# Side-chain swaps in a minibinder against ribosomal protein bS6

The binder covers a sheet of β-strands on small ribosomal subunit protein bS6 from a candidate division WOR-3 bacterium. This surface has a hydrophobic middle, bordered by charged side chains and a loop, and the 66-residue binder lays two helices across it. All structures and binding effects described here come from a prediction model, not from experiments.

Target sequence: MRNYEMVVILDTALADTDRDSLIGKLKNIIEKKGKLQAMEIWGKRELAYEINHRKEGFYVIFNFEAPPETINELKQEIRMNKSYLRELIVRK

Starting binder: QQQQQEEEEMDEKVRAKVLAALDYAIEILTRLQEEGPDYLDDPEYQIYEKEYNMSMKIIREALKKQ

This is the structural model for those sequences.
């Protein structure tokens, strides 16, 4: 088990319910074999540069403890859906 | 009032610059992670990881005041 921080930038065109559903999926993946320690919703922010023709993104930060397979599952979920503009997972 | 407004505008400019630095660091770190398995030993990764951590800290501190 290792501590991680994940930054997720979501498409602001999402309906609130769809955005909450994606956040919930990420939380469920983390909690399956790990523990979510903190989640920060920074909200809509202007991007420094456009991603997929978007000038803003919705920032969510996850701090969690998990085994390495959880990282692979998170990357797979994020890769499957174009509503994730960007993600970064770093070891803490 | 004029001084308080000027301080709020300066704070917003600093926060925008820090968020831009964060976005840039995220792009570079993501690219380096995708280039190979040994990114933790890459000096470029180490530099931008520090930039990422500093930017995150500044934004978190600013958001806690709100």
């Amino acid at each position: 088990m290792r501590n991680y921080e994940m930054v997720v930038i979501l498409d602001t065109a999402l309906a609130d319910t769809d955005r909450d559903s994606l956040i919930g999926k990420l939380k469920n993946i983390i909690e399956k074999k790990g523990k979510l320690q903190a989640m920060e919703i920074w909200g809509k922010r202007e991007l420094a540069y456009e991603i997929n023709h978007r000038k803003e993104g919705f920032y969510v930060i996850f701090n969690f403890e998990a085994p390495p397979e959880t990282i692979n599952e998170l990357k797979q979920e994020i890769r499957m859906n174009k509503s994730y503009l960007r993600e970064l997972i770093v070891r803490k | 009032q004029q001084q308080q407004q000027e301080e709020e505008e300066m704070d917003e400019k600093v926060r925008a610059k820090v968020l831009a630095a964060l976005d840039y660091a995220i792009e570079i770190l993501t690219r380096l992670q995708e280039e190979g398995p040994d990114y933790l030993d890459d000096p470029e990764y180490q530099i931008y990881e520090k930039e990422y951590n500093m930017s995150m800290k500044i934004i978190r501190e600013a958001l806690k005041k709100q």

Each design is compared with the working design, the best so far, which is initially the starting binder. Residues belong to the binder unless marked as the target's.

## Design 1: Y24A, L40Q, R60L

Y24 grazes target Y49, and L40 rests against target R91. R60 forms salt bridges with target E5 and E40 and a hydrogen bond with target N63. Computed binding goes down. L60 reaches target W42 but cannot replace arginine's polar bonds, a likely cost, and Q40 hardly meets target R91.

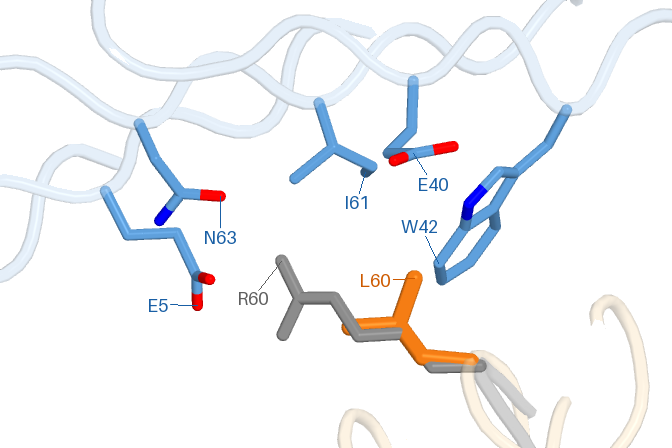
R60L near target E5, E40, W42 and N63, with the old side chain gray, the new one orange and target residues blue. These views use one predicted model apiece and draw its polar contacts as dashes; the text follows the consensus of the predictions, so the two can differ.

## Design 2: A20W, D23K, I26L, E27W

A20 skims target A48, while D23 hydrogen-bonds to the target's A48 backbone and Y59. I26 lies against target V7, R86 and L88, and E27 bonds to target Y49. The set is predicted to be very harmful, and the binder has no reliable placement. Reversing the charge at 23 may contribute, as may the bulky tryptophans.

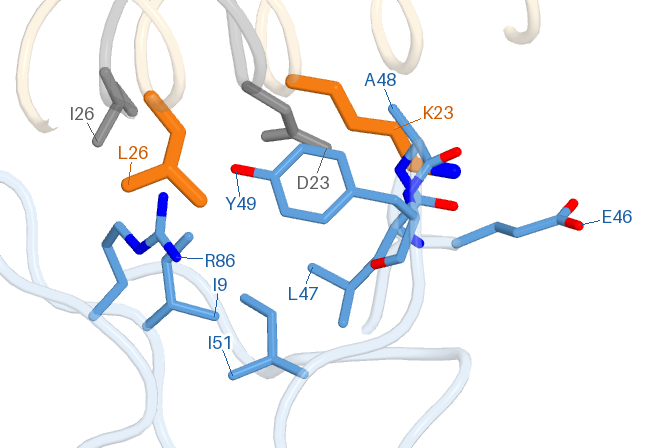
I26L and D23K, overlaid on the earlier pose, near target I9, A48, Y49 and R86.

## Design 3: Q33I, Y52E, M56Q

Q33 hydrogen-bonds to the backbone of target I89. Y52 bonds to target E5 and covers target V7, L88 and V90, while M56 contacts target V7, W42 and I61. The modelled interaction gets far weaker, and its geometry is uncertain. Polar groups at 52 and 56 probably suit this hydrophobic patch poorly.

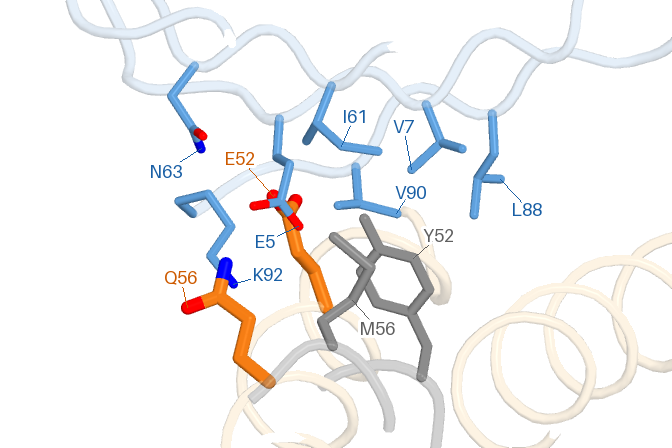
Y52E and M56Q, overlaid on the earlier pose, near target E5, V7, I61 and L88.

## Design 4: L19H, A20G, R60K, L63F

L19 leans on target R45 and Y59, A20 skims target A48, R60 pairs with target E5 and E40, and L63 touches target W42. This design underperforms in silico. K60 keeps its salt bridge to target E5 but not to target E40, H19 trades target Y59 for W42, and F63 stays on target W42. Lysine may bridge less well than arginine, and glycine may loosen the helix.

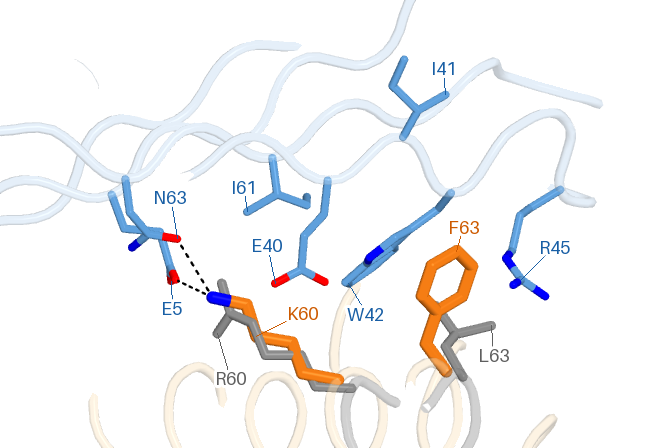
R60K and L63F near target E5, E40, W42 and N63.

## Design 5: D23N, E27V, Y52E, R60W

The original residues all make hydrogen bonds: D23 to target A48 and Y59, E27 to target Y49, Y52 to target E5, and R60 to target N63. Computed binding falls steeply, with no dependable binding mode. Both helices lose polar groups or charges at once, so no single swap can be blamed.

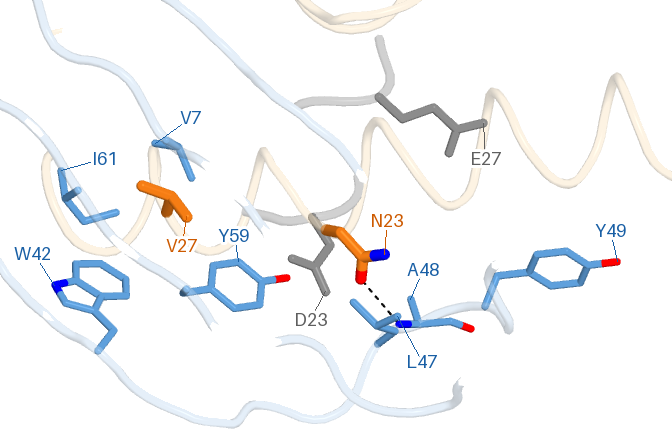
D23N and E27V near target A48, Y49 and Y59.

## Design 6: L19I, Y24L, L29W, Y52N

L19 contacts target R45 and Y59, Y24 grazes target Y49, and L29 and Y52 share target L88. In silico, the variant underperforms badly and finds no convincing position. Asparagine is probably too small and polar to replace the ring, and tryptophan may crowd target L88.

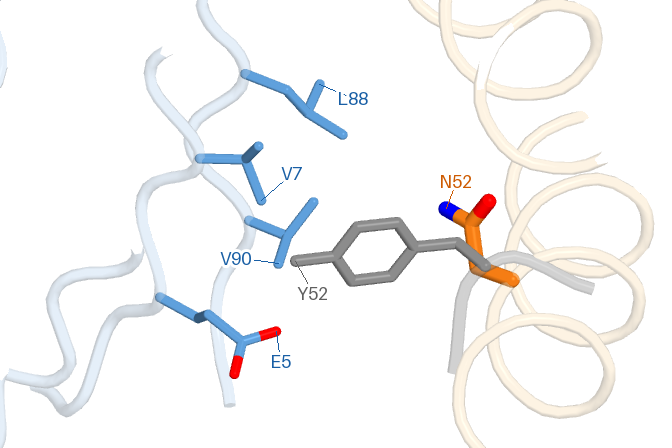
Y52N, overlaid on the earlier pose, near target E5, V7, L88 and V90.

## Design 7: A16K, L19M, L40E

A16 has no lasting target contact, L19 lies against target R45 and Y59, and L40 meets target R91. The combination is predicted to be helpful and becomes the working design. K16 forms a salt bridge with target E46, binder E40 forms one with target R91, and M19 keeps leucine's partners. Complementary charges at the rim plausibly explain the gain.

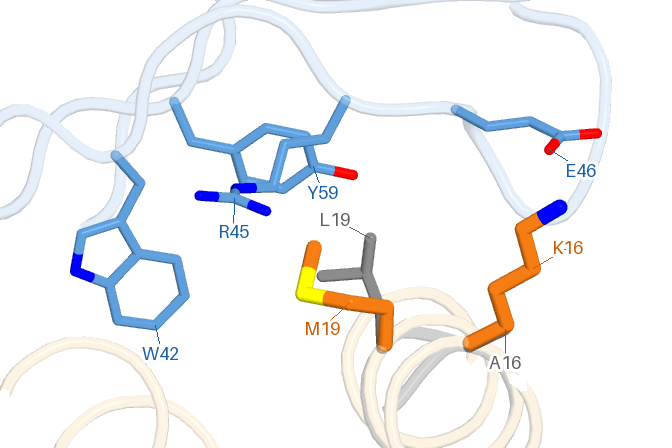
L19M and A16K near target W42, R45, E46 and Y59.

## Design 8: M19K, D23K, L29I, Y52K

M19 touches target R45 and Y59, D23 bonds to target A48 and Y59, L29 meets target L88, and Y52 spans the hydrophobic patch. The modelled interaction becomes much weaker, and the binder shifts. K19 makes only glancing contacts, K23 lacks aspartate's hydrogen bonds, and K52 retains just target V90. I29 adds contact with target V90, apparently too little to compensate.

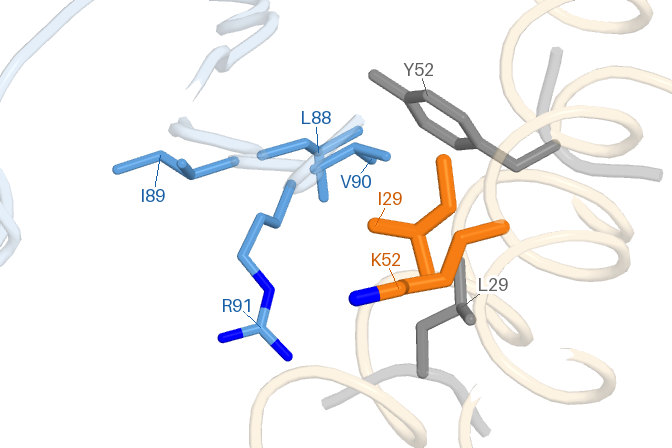
Y52K and L29I near target L88, I89, V90 and R91, with the old binder overlaid on the new pose.

## Design 9: E49P, Y52K, M56L, L63F

Binder E49 brushes target R91, Y52 and M56 share target V7, and L63 contacts target W42. These swaps are predicted to be severely harmful, leaving the binder's position unresolved. Besides the lost aromatic ring at 52, proline may disrupt the second helix.

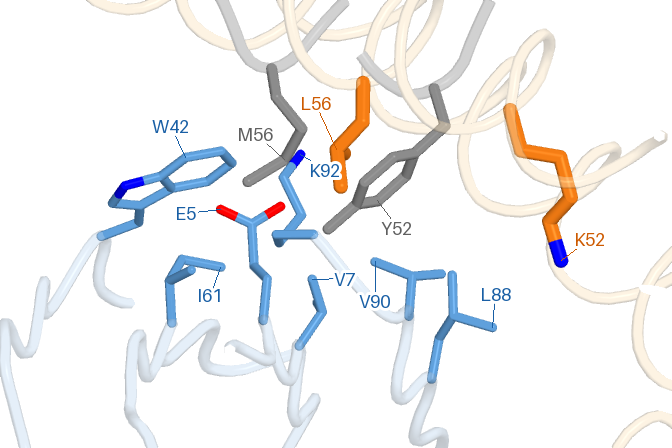
Y52K and M56L, overlaid on the earlier pose, near target V7, W42, I61 and L88.

## Design 10: A20I, E40G, Y52F

A20 skims target A48, binder E40 pairs with target R91, and Y52 offers its hydroxyl to target E5. The set is predicted to be harmless but no improvement, so the working design stays. F52 still covers target V7, L88 and V90, suggesting that the ring matters more than the hydroxyl. G40 loses the salt bridge, which new packing of I20 against target A48 may offset.

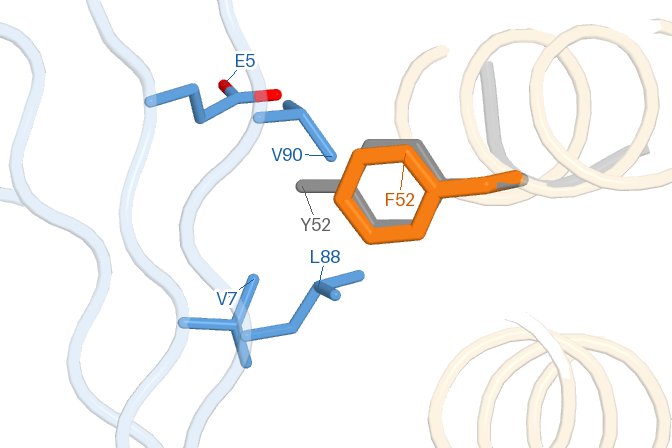
Y52F near target E5, V7, L88 and V90.

## Design 11: K16V, E27Y, M56N, L63M

K16 pairs with target E46, E27 bonds to target Y49, M56 contacts target V7, W42 and I61, and L63 touches target W42. Computed binding goes down sharply. V16 loses contact, Y27 lies against target R86, and M63 keeps its partner. N56 retains only target W42, and its neighbours I26 and Y52 also lose contacts, suggesting a loosened core.

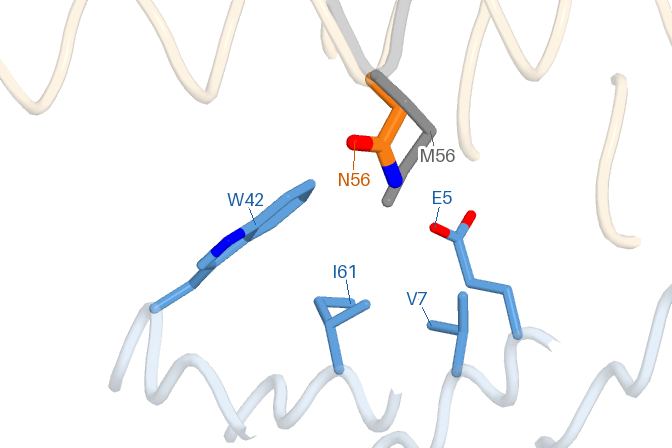
M56N near target E5, V7, W42 and I61.

## Design 12: E27A, Y52K, R60Q

E27 bonds to target Y49, Y52 covers target V7, L88 and V90, and R60 pairs with target E5 and E40. The design underperforms by a wide margin in silico and cannot be placed with confidence. Losing central packing together with flanking polar bonds is the likely cause.

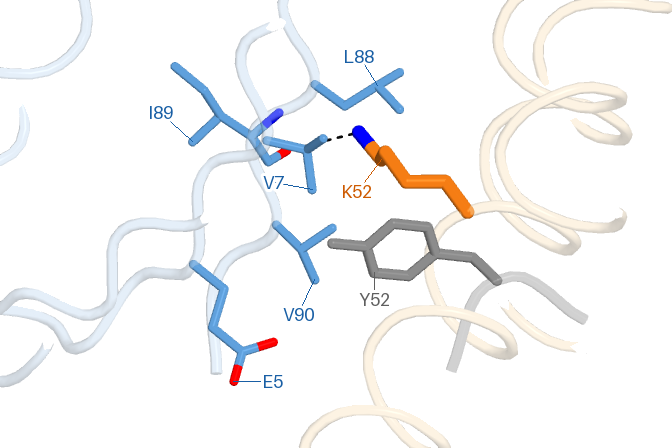
Y52K near target E5, V7, L88 and V90.

## Design 13: D23V, N53A, L63F

D23 bonds to target A48 and Y59, N53 bonds to target K92, and L63 rests on target W42. The modelled interaction weakens greatly. V23 touches target Y49 and Y59, A53 loses contact, and F63 reaches target W42 and R45. Nonpolar contact seems a poor substitute for the lost hydrogen bonds.

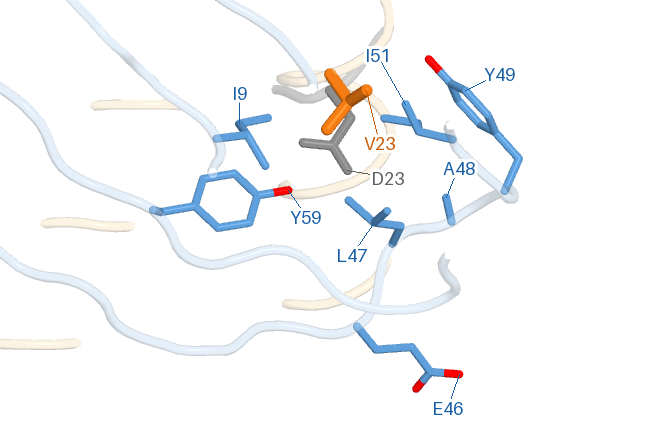
D23V near target A48, Y49 and Y59.

## Design 14: T30I, E49L, N53D, A62L

T30 hydrogen-bonds to the backbone of target E87, binder E49 brushes target R91, N53 bonds to target K92, and A62 has no steady partner. This variant outperforms the working design in silico and replaces it. I30 packs against target E87 and L88, L49 meets target V90, and D53 forms a salt bridge with target K92. L62 remains without a partner.

Wider hydrophobic coverage and the new ion pair may outweigh the costs: D53 lies near the like-charged target E5, R15 approaches target R45, and K16 loses its bridge to target E46.

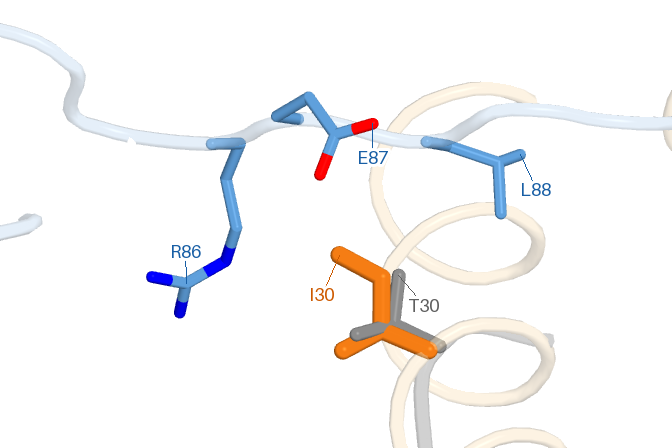
T30I near target R86, E87 and L88.

## Design 15: Y52H, D53Y, L63Y

Y52 covers the hydrophobic patch, D53 pairs with target K92, and L63 touches target W42. Computed binding drops heavily, and no trustworthy arrangement emerges. Histidine's smaller, more polar ring may cover the patch poorly, while tyrosine at 53 cannot form a salt bridge.

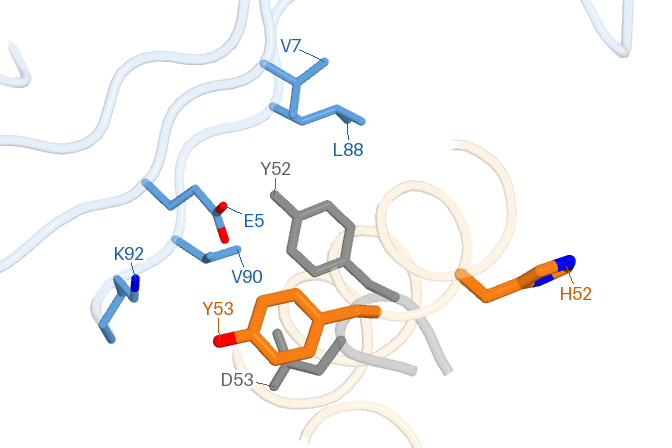
Y52H and D53Y near target E5, V7, V90 and K92.

## Design 16: D23K, E27A, Y52K

D23 bonds to target A48 and Y59, E27 now engages target R86 as well as Y49, and Y52 covers the central patch. The swaps are predicted to be highly harmful, with no well-defined complex. Each probably removes an anchor, and the added positive charge may be unwelcome near the target's arginines.

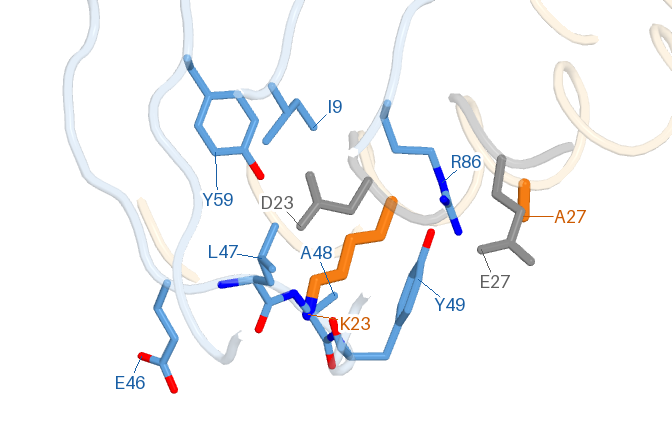
D23K and E27A, overlaid on the earlier pose, near target A48, Y49, Y59 and R86.

## Design 17: E27A, Y52K, R60Q

The swaps of design 12 recur on the current working design, where E27 engages target Y49 and R86, Y52 covers the patch, and R60 pairs with target E5 and E40. Again the modelled interaction is far weaker and the placement unreliable. The contacts added in design 14 apparently cannot make up for these losses.

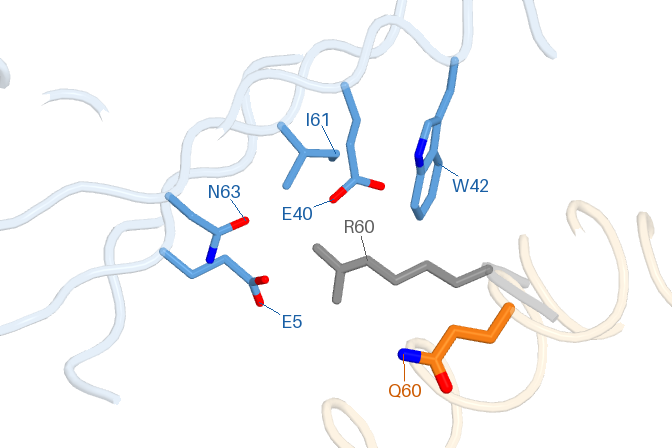
R60Q, overlaid on the earlier pose, near target E5, E40 and N63.

## Design 18: Y24K, E27A, Q33E, R60N

Y24 lies against target A48 and Y49, E27 engages target Y49 and R86, Q33 bonds to target I89, and R60 pairs with target E5 and E40. Computed binding goes down. K24 keeps target Y49, but A27, E33 and N60 make only faint contacts. The drop is smaller than in design 17, plausibly because Y52 remains.

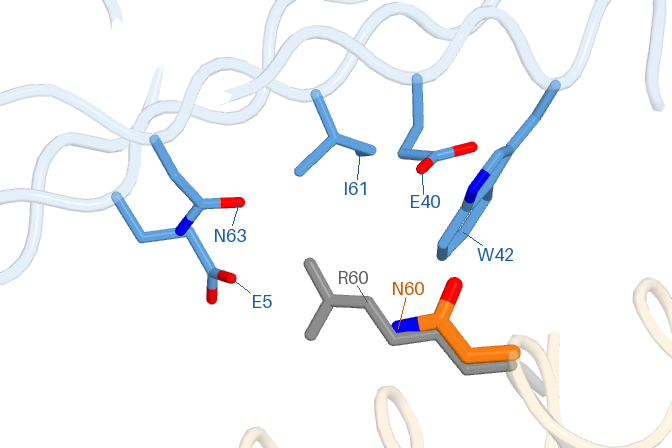
R60N near target E5, E40, W42 and N63.

## Design 19: M19K, D23K, E27A

M19 contacts target W42, R45 and Y59, D23 bonds to target A48 and Y59, and E27 engages target Y49 and R86. The variant underperforms severely in silico, and the binder moves. K19 and R15 form salt bridges with target E46, but the hydrogen bonds at 23 and 27 disappear. Since design 18 loses less despite carrying E27A, the lysines are the likelier cause.

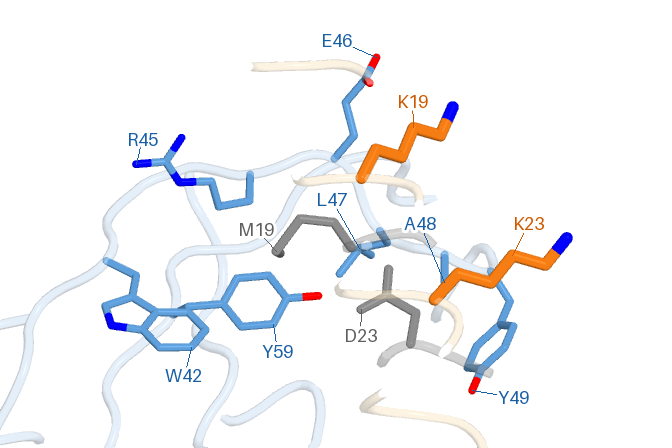
D23K and M19K near target R45, E46, A48 and Y59.

## What this target wants from a binder

Design 14 is the best overall. It carries A16K, L19M, T30I, L40E, E49L, N53D and A62L, outperforms the starting binder in silico, and has a confidently predicted interface.

Final binder: QQQQQEEEEMDEKVRKKVMAALDYAIEILIRLQEEGPDYEDDPEYQIYLKEYDMSMKIIRELLKKQ

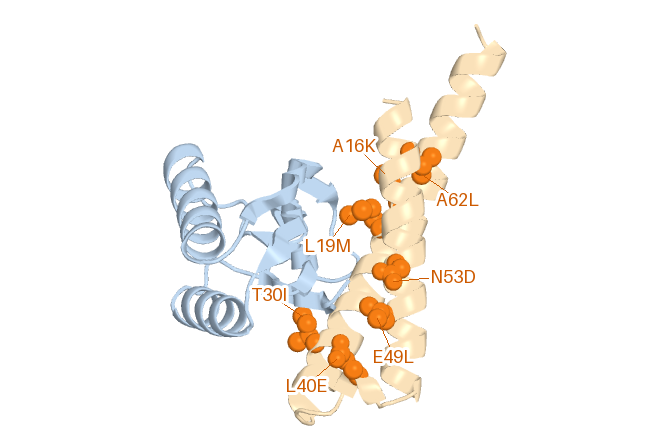
The final complex, with the target pale blue, the binder pale orange and side chains that differ from the start as orange spheres.

Because swaps always come in groups, preferences at single positions are inferences. The predictions favor a hydrophobic centre: tyrosine or phenylalanine at 52 over target V7, L88 and V90, and methionine at 56 against target V7, W42 and I61. Nonpolar side chains at 19, 22, 26, 29, 59 and 63 surround it, and I30 and L49 extend it.

Around that centre, the predictions favor aspartate at 23 for the target's A48 backbone and Y59, glutamate at 27 for target Y49 and R86, and arginine at 60 for target E5 and E40. Acidic residues at 40 and 53, facing target R91 and K92, accompany the computed gains, although the one at 40 appears dispensable.

The predictions argue against small polar or charged residues at 52 and 56, histidine at 52, lysine at 19, and replacing D23 or R60. New salt bridges at the rim do not appear to rescue a design that gives up these central contacts.